Student: What are we starting from, and how does it sit?

Tutor: The target is a DUF3848 domain-containing protein from Lachnospiraceae, possibly just one domain of it: MEEKIQSLYQKLRDISALYLIYRMQNNVEQVKKIIPEIQEFVLWFLDENRFGVEEELYQGMCQNIIVILDDILQAMEQEDIVLLHDAVAYGLMEYLQLFVEEEQEEGTDDNL

The binder is a nanobody, numbered sequentially rather than by an antibody scheme: EVQLVESGGGLVQAGGSLRLSCVASGIDVGDSILAWYRQPPGNERDWVATIVQEHTRYADSVKGRFTVSRDNAKNTLYLQMNSLEPEDTATYYCWDLLNMIWGQGTLVTVSS

Nothing here is measured in a lab: a prediction model supplies every structure and outcome.

The binder lies across a helical surface. Its CDR2 covers the target's Leu43, Leu46 and Ile66, while its Thr50 and Arg57 engage the target's Asp70. CDR1 reaches the target's Val42 and Leu69, and CDR3 rests on the target's Ile35, Leu73 and Met76.

Student: How does I33M, in CDR1, change binding to the target?

Tutor: It is predicted to erode binding. The binder's Ile33 nestles against the target's Gln39, Val42 and Leu69, whereas with methionine no reliable binding arrangement emerges. A compact, branched side chain may fit here better than a long, flexible one. Ile33 stays.

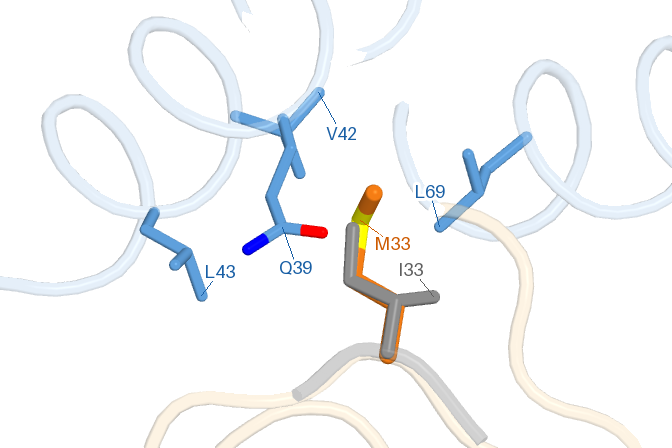
I33M beside the target's Gln39, Val42 and Leu69, with the old side chain gray, the new one orange and target residues blue. The close-ups each come from a single predicted structure, whose polar contacts are dashed; a bond that most other predictions lack is treated as absent in the text.

Student: Would L97F, in CDR3, make it bind any differently?

Tutor: Yes, far more strongly, by prediction. Leucine touches the target's Ile35 and Leu73. Phenylalanine keeps those and reaches Ile38, Gln39, Leu69 and Ile72, apparently filling a hydrophobic pocket that leucine leaves partly empty. This becomes the working design.

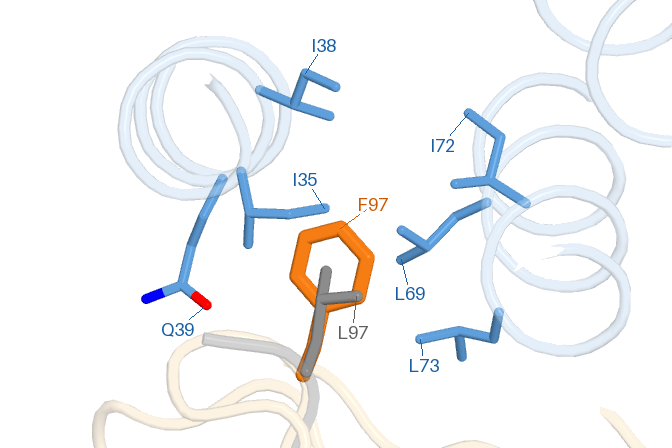
L97F among the target's Ile35, Ile38, Leu69 and Leu73.

Student: Is D31N in CDR1, with L98Q in CDR3, likely to strengthen binding?

Tutor: No, the pair is predicted to weaken it. Both new residues hydrogen-bond to the target's Gln39, but the binder's Ile33 and Val52 lose contact with the target's Leu43 and Ile66, respectively. The polar gains may not repay the lost packing. Neither mutation can be blamed individually, and neither is kept.

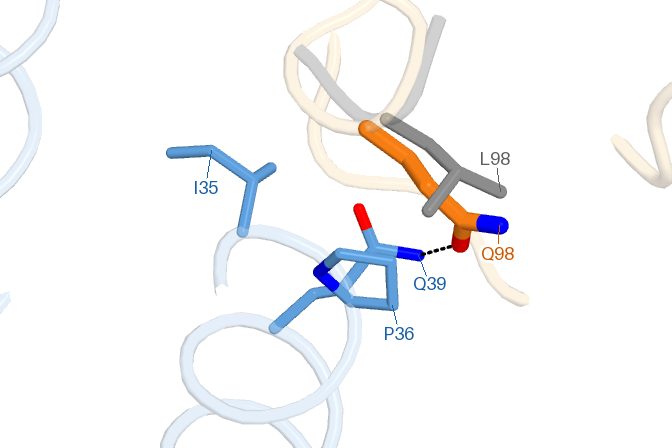
L98Q near the target's Pro36 and Gln39.

Student: Is H55F, in CDR2, harmful or helpful to the complex?

Tutor: Neither; it is modelled as roughly neutral. Both rings lie against the target's Leu46, Cys62 and Ile66, so they seem to do the same job. The working design keeps histidine.

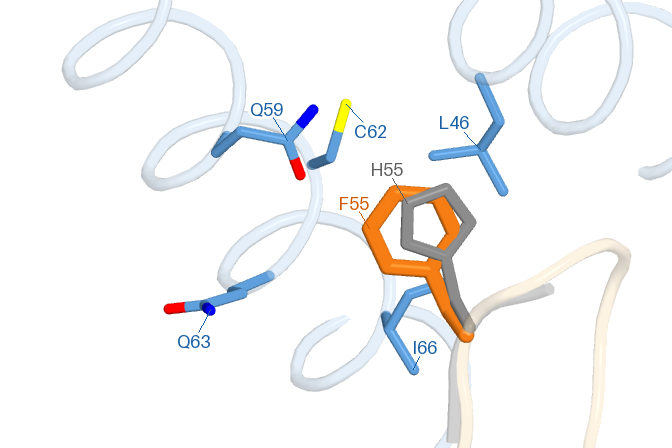
H55F beside the target's Leu46, Cys62 and Ile66.

Student: Suppose T50N were present in CDR2. Would this become a poorer binder?

Tutor: Yes, a far poorer one in the predictions. The binder's Thr50 hydrogen-bonds to the target's Asp70, and with asparagine the model cannot place the binder with confidence. Asparagine can donate hydrogen bonds too, so threonine's particular shape and reach probably matter. Thr50 stays.

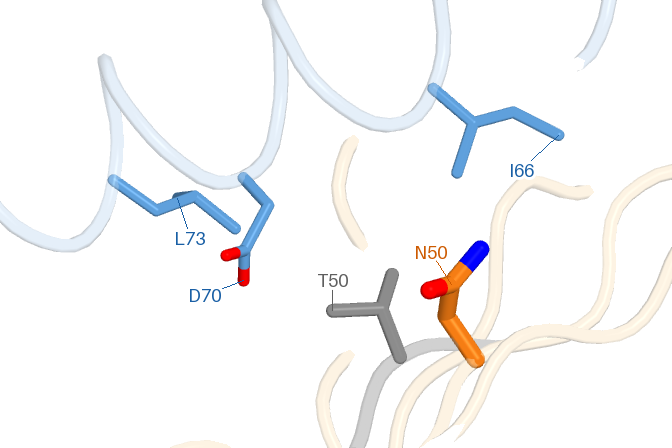
T50N near the target's Ile66, Asp70 and Leu73.

Student: Is the F97Y variant a stronger binder?

Tutor: No, it is predicted to be much weaker. Tyrosine retains the target's Leu69 and Leu73 but loses Ile35, Ile38, Gln39 and Ile72. Burying a hydroxyl in a greasy pocket is costly, which may explain why the ring sits differently. Phe97 stays.

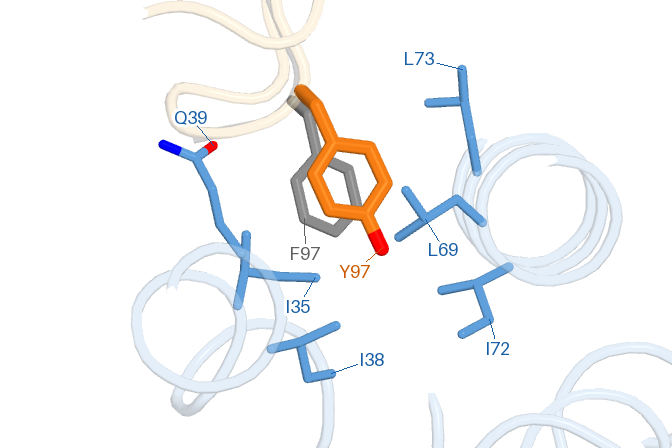
F97Y among the target's Ile35, Ile38, Leu69 and Leu73.

Student: What does F97Y together with M100F, both in CDR3, do to binding?

Tutor: It sharply erodes predicted binding. The working design has Phe97 in its pocket and Met100 against the target's Lys32, Ile35 and Met76; this design has no dependable docked structure. F97Y alone is already very damaging, so we learn little about M100F. Both are dropped.

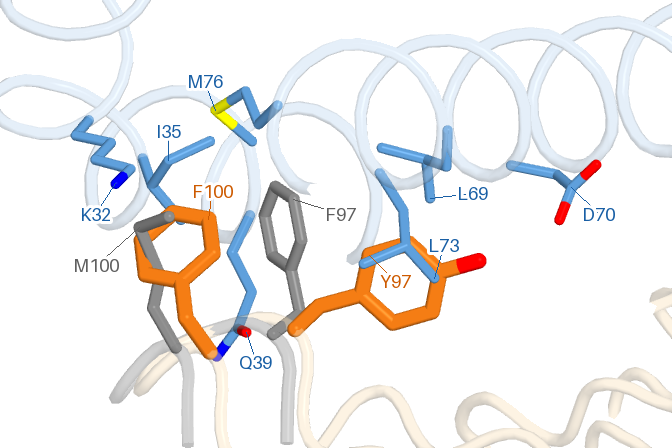
F97Y and M100F near the target's Lys32, Ile35, Leu73 and Met76.

Student: Would T50G bind any differently from the working design?

Tutor: Yes, far more weakly, the model predicts, and its placement becomes uncertain. Glycine removes the hydroxyl that bonds to the target's Asp70 and may loosen the binder's backbone. As with asparagine, the inference is that threonine offers a specific fit, so it remains.

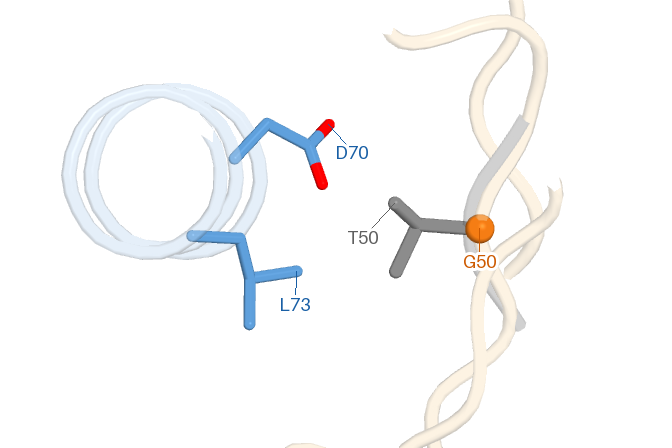
T50G, laid onto the earlier design's pose, near the target's Asp70 and Leu73.

Student: Is H55F combined with F97L likely to strengthen binding?

Tutor: No, it is expected to weaken it. The binder's Phe55 keeps histidine's partners, but Leu97 retreats to the target's Ile35 and Leu73. Since H55F alone is neutral, the underfilled pocket is the likely cause. The working design stands.

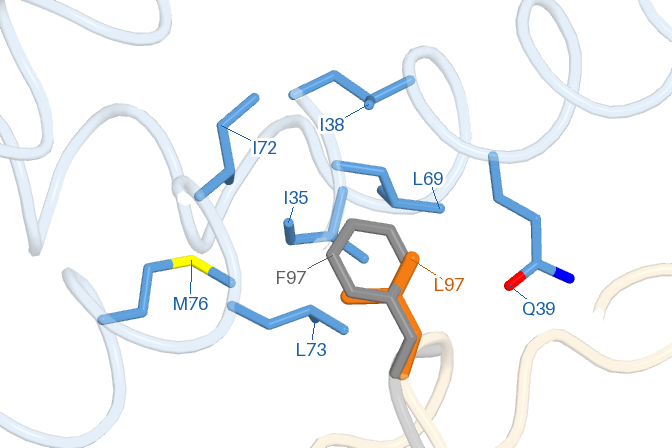
F97L among the target's Ile35, Ile38, Leu69 and Leu73.

Student: Is M100S harmful or helpful?

Tutor: Harmful, as computed. Methionine stretches to the target's Lys32, Ile35 and Met76, while serine makes no lasting contact, probably because it is too short. The binder's Val52 also loses the target's Ile66. Met100 stays.

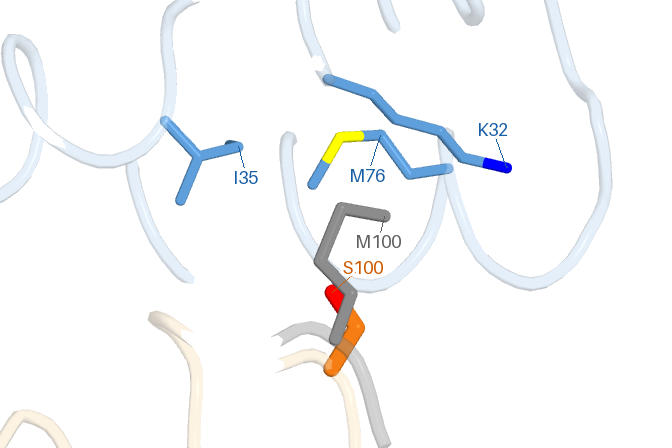
M100S near the target's Lys32, Ile35 and Met76.

Student: Suppose CDR2 carried R57W. Would binding suffer?

Tutor: No, predicted binding is about as good as before, though the contacts rearrange. Arginine forms a salt bridge with the target's Asp70; tryptophan instead lies against Leu46, Cys62, Gln63 and Ile66. The binder's Thr50 loses its hydrogen bond to Asp70, but the binder's Tyr37 forms one. The gains seem to offset the losses, and Arg57 is retained.

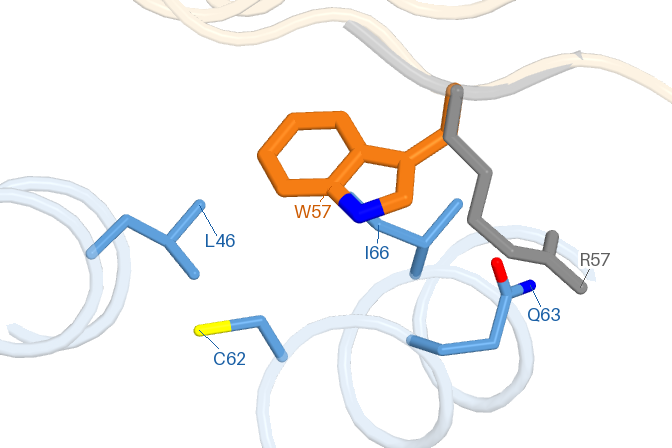
R57W beside the target's Leu46, Cys62, Gln63 and Ile66, with the old binder laid onto the new pose.

Student: Is the variant with A35L in CDR1, plus Q53L and E54R in CDR2, a stronger binder?

Tutor: Yes, it is predicted to be stronger. The binder's Leu35 reaches the target's Leu73, where alanine had no steady contact. Leu53 gives up glutamine's hydrogen bond to the target's Leu43 backbone and lies along Leu43, Leu46 and Asp47. Arg54 only grazes the target, but replaces a negative charge with a positive one near its Asp47. The binder's His55 and Thr56 also gain hydrogen bonds. The credit cannot be divided, and all three mutations enter the working design.

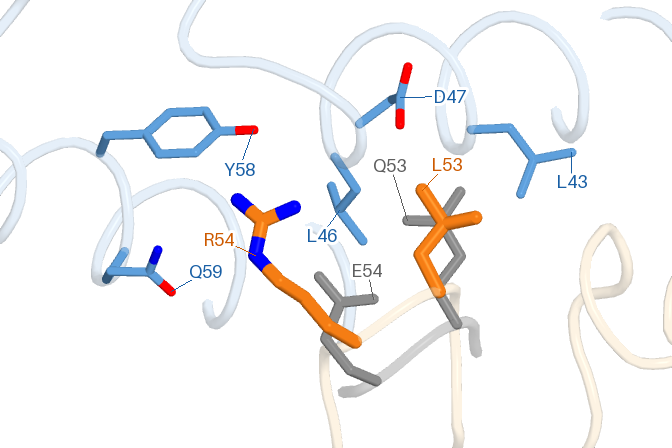
Q53L and E54R near the target's Leu43, Leu46, Asp47 and Tyr58.

Student: How do V52I, in CDR2, and L98F together change binding?

Tutor: They lower predicted binding. The binder's Ile52 adds the target's Val42 to its contact with Leu46, and Phe98 keeps leucine's contacts with the target's Pro36 and Gln39. Those contacts don't explain the decline. Neither mutation is carried forward.

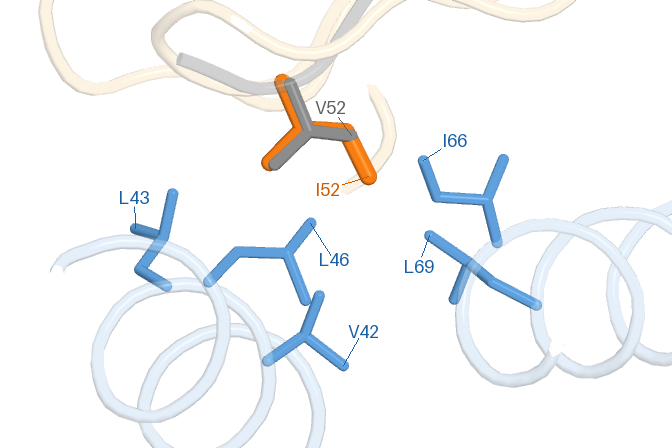
V52I near the target's Val42 and Leu46.

Student: Would H55F with M100Q bind any differently?

Tutor: No, essentially no differently in the model. Phe55 loses histidine's hydrogen bond to the target's Leu46 backbone but adds contact with Gln59. Gln100 just brushes the target's Leu73 and Met76, which methionine rested on. Being longer than serine, glutamine may preserve enough reach. The working design is unchanged.

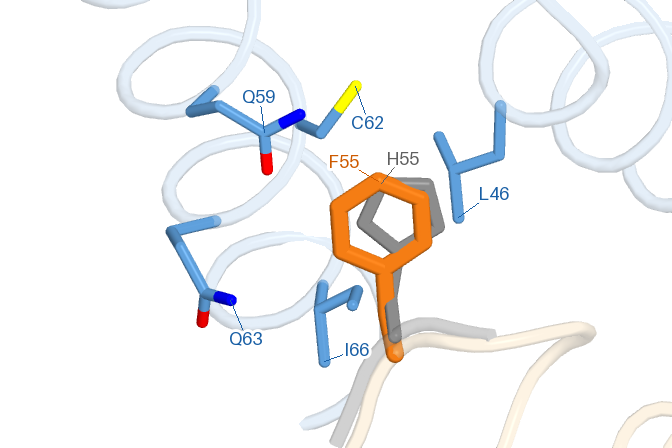
H55F beside the target's Leu46, Gln59, Cys62 and Ile66.

Student: Is T56N, in CDR2, likely to strengthen binding?

Tutor: No, it is predicted to be neutral. The binder's Thr56 hydrogen-bonds through its backbone to the target's Gln63, which asparagine only skims. That bond appears dispensable, though Thr56 stays.

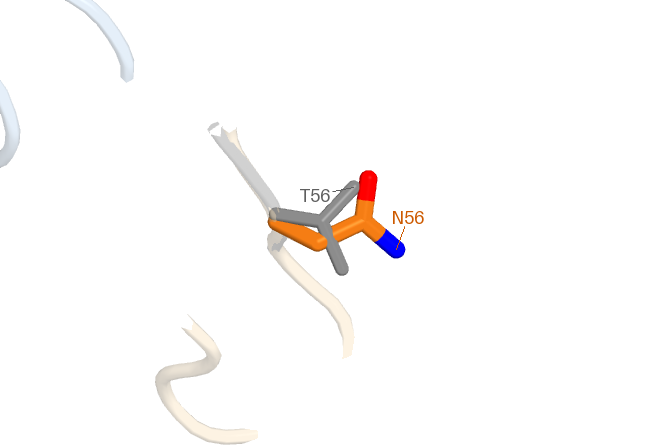
T56N, with no target residue close enough to be drawn.

Student: Are L35P, V52I and H55N together harmful or helpful?

Tutor: Harmful, by prediction. The binder's Pro35 and Ile52 still touch the target's Leu73 and Leu46, respectively. Asn55 loses the target's Cys62 and the hydrogen bond to Leu46, and the binder's Arg57 loses its salt bridge with the target's Asp70. Removing the ring may matter, as may proline's constraint on the backbone, but no cause is isolated. None is kept.

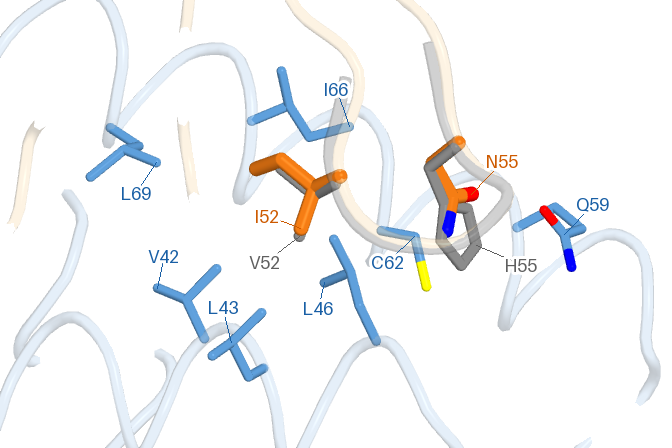
H55N and V52I near the target's Leu46, Cys62 and Ile66.

Student: Suppose I33Y, L53G and R54F were present. Would this be a poorer binder?

Tutor: Yes, predicted to be far poorer, with no trustworthy placement on the target. Tyrosine may crowd Ile33's spot by the target's Val42 and Leu69, glycine removes the side chain covering the target's Leu43 and Leu46, and phenylalanine removes the positive charge near its Asp47. Any could contribute, and all are discarded.

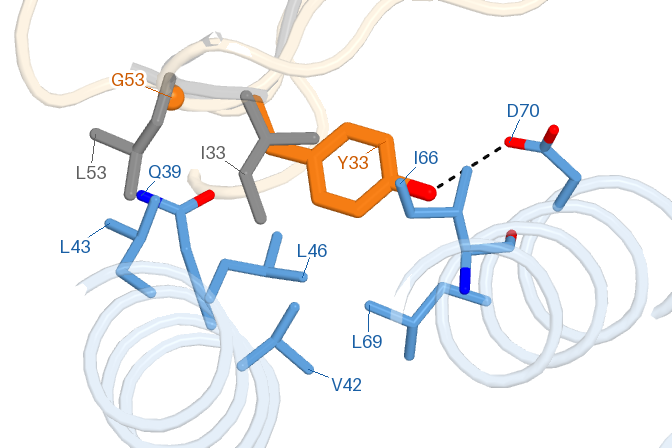
I33Y and L53G near the target's Val42, Leu43, Leu46 and Leu69.

Student: Is the variant with D31R and H55F a stronger binder?

Tutor: Yes, stronger in the predictions. The binder's Asp31 hardly reaches the target, whereas Arg31 forms a salt bridge with the target's Asp47. Phe55 again trades a hydrogen bond for contact with the target's Gln59. H55F's earlier neutral showings point toward the new charge pair, although D31R is never tested alone. Both join the working design.

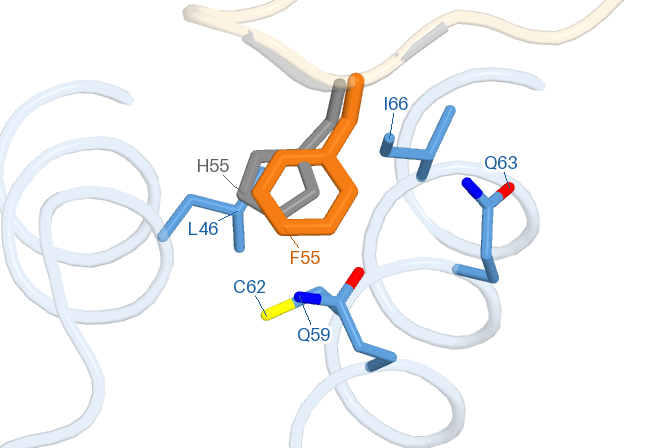
H55F beside the target's Leu46, Gln59, Cys62 and Ile66.

Student: How do L35E, F55Y and L98F together change binding?

Tutor: They greatly erode predicted binding. The binder's Glu35 gives up leucine's contact with the target's Leu73 and puts a negative charge beside its Asp70. Tyr55 keeps its packing and adds a hydrogen bond to the target's Gln59, while Phe98 keeps leucine's partners. The binder's Arg54 loses a hydrogen bond to the target's Asp47 backbone. Charge repulsion is a plausible cause, but it isn't isolated. None is adopted.

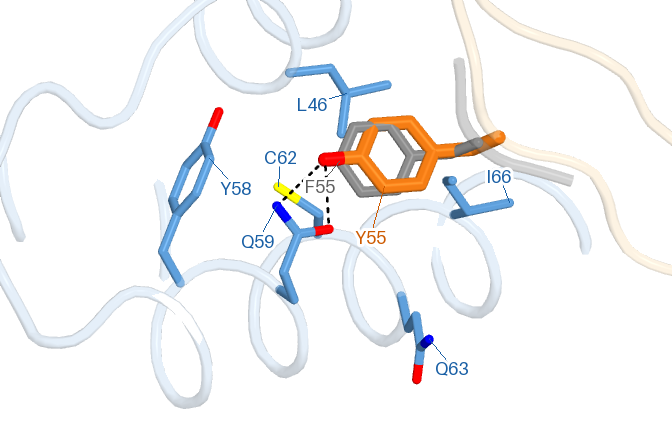
F55Y near the target's Leu46, Gln59, Cys62 and Ile66.

Student: Which design comes out best overall?

Tutor: The one carrying D31R, A35L, Q53L, E54R, H55F and L97F. Its interface is modelled with confidence, and it is predicted to bind far better than the starting design: EVQLVESGGGLVQAGGSLRLSCVASGIDVGRSILLWYRQPPGNERDWVATIVLRFTRYADSVKGRFTVSRDNAKNTLYLQMNSLEPEDTATYYCWDFLNMIWGQGTLVTVSS

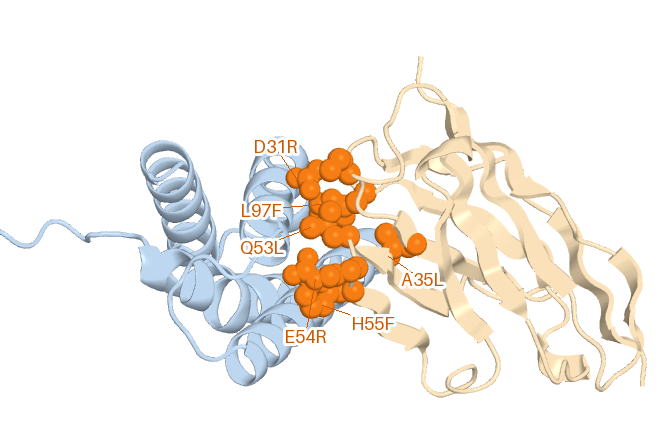
The whole final complex, with the target pale blue, the binder pale orange and side chains that differ from the start as orange spheres.

Student: So what does this target want from a binder?

Tutor: The predictions favor well-fitted hydrophobic side chains, with polar partners for the target's aspartates. The clearest preferences are phenylalanine at binder position 97, in the pocket lined by the target's Ile35, Ile38, Leu69 and Leu73, and threonine at binder position 50, beside the target's Asp70. They also favor isoleucine at binder position 33, a ring at 55 and a long side chain at 100, while 56 and 57 tolerate the swaps tried.

On evidence from combined mutations, they favor leucines at binder positions 35 and 53, and arginines at 31 and 54 near the target's Asp47.

They argue against tyrosine or leucine at binder position 97, asparagine or glycine at 50, methionine at 33, serine at 100 and, less certainly, a negative charge facing the target's Asp70.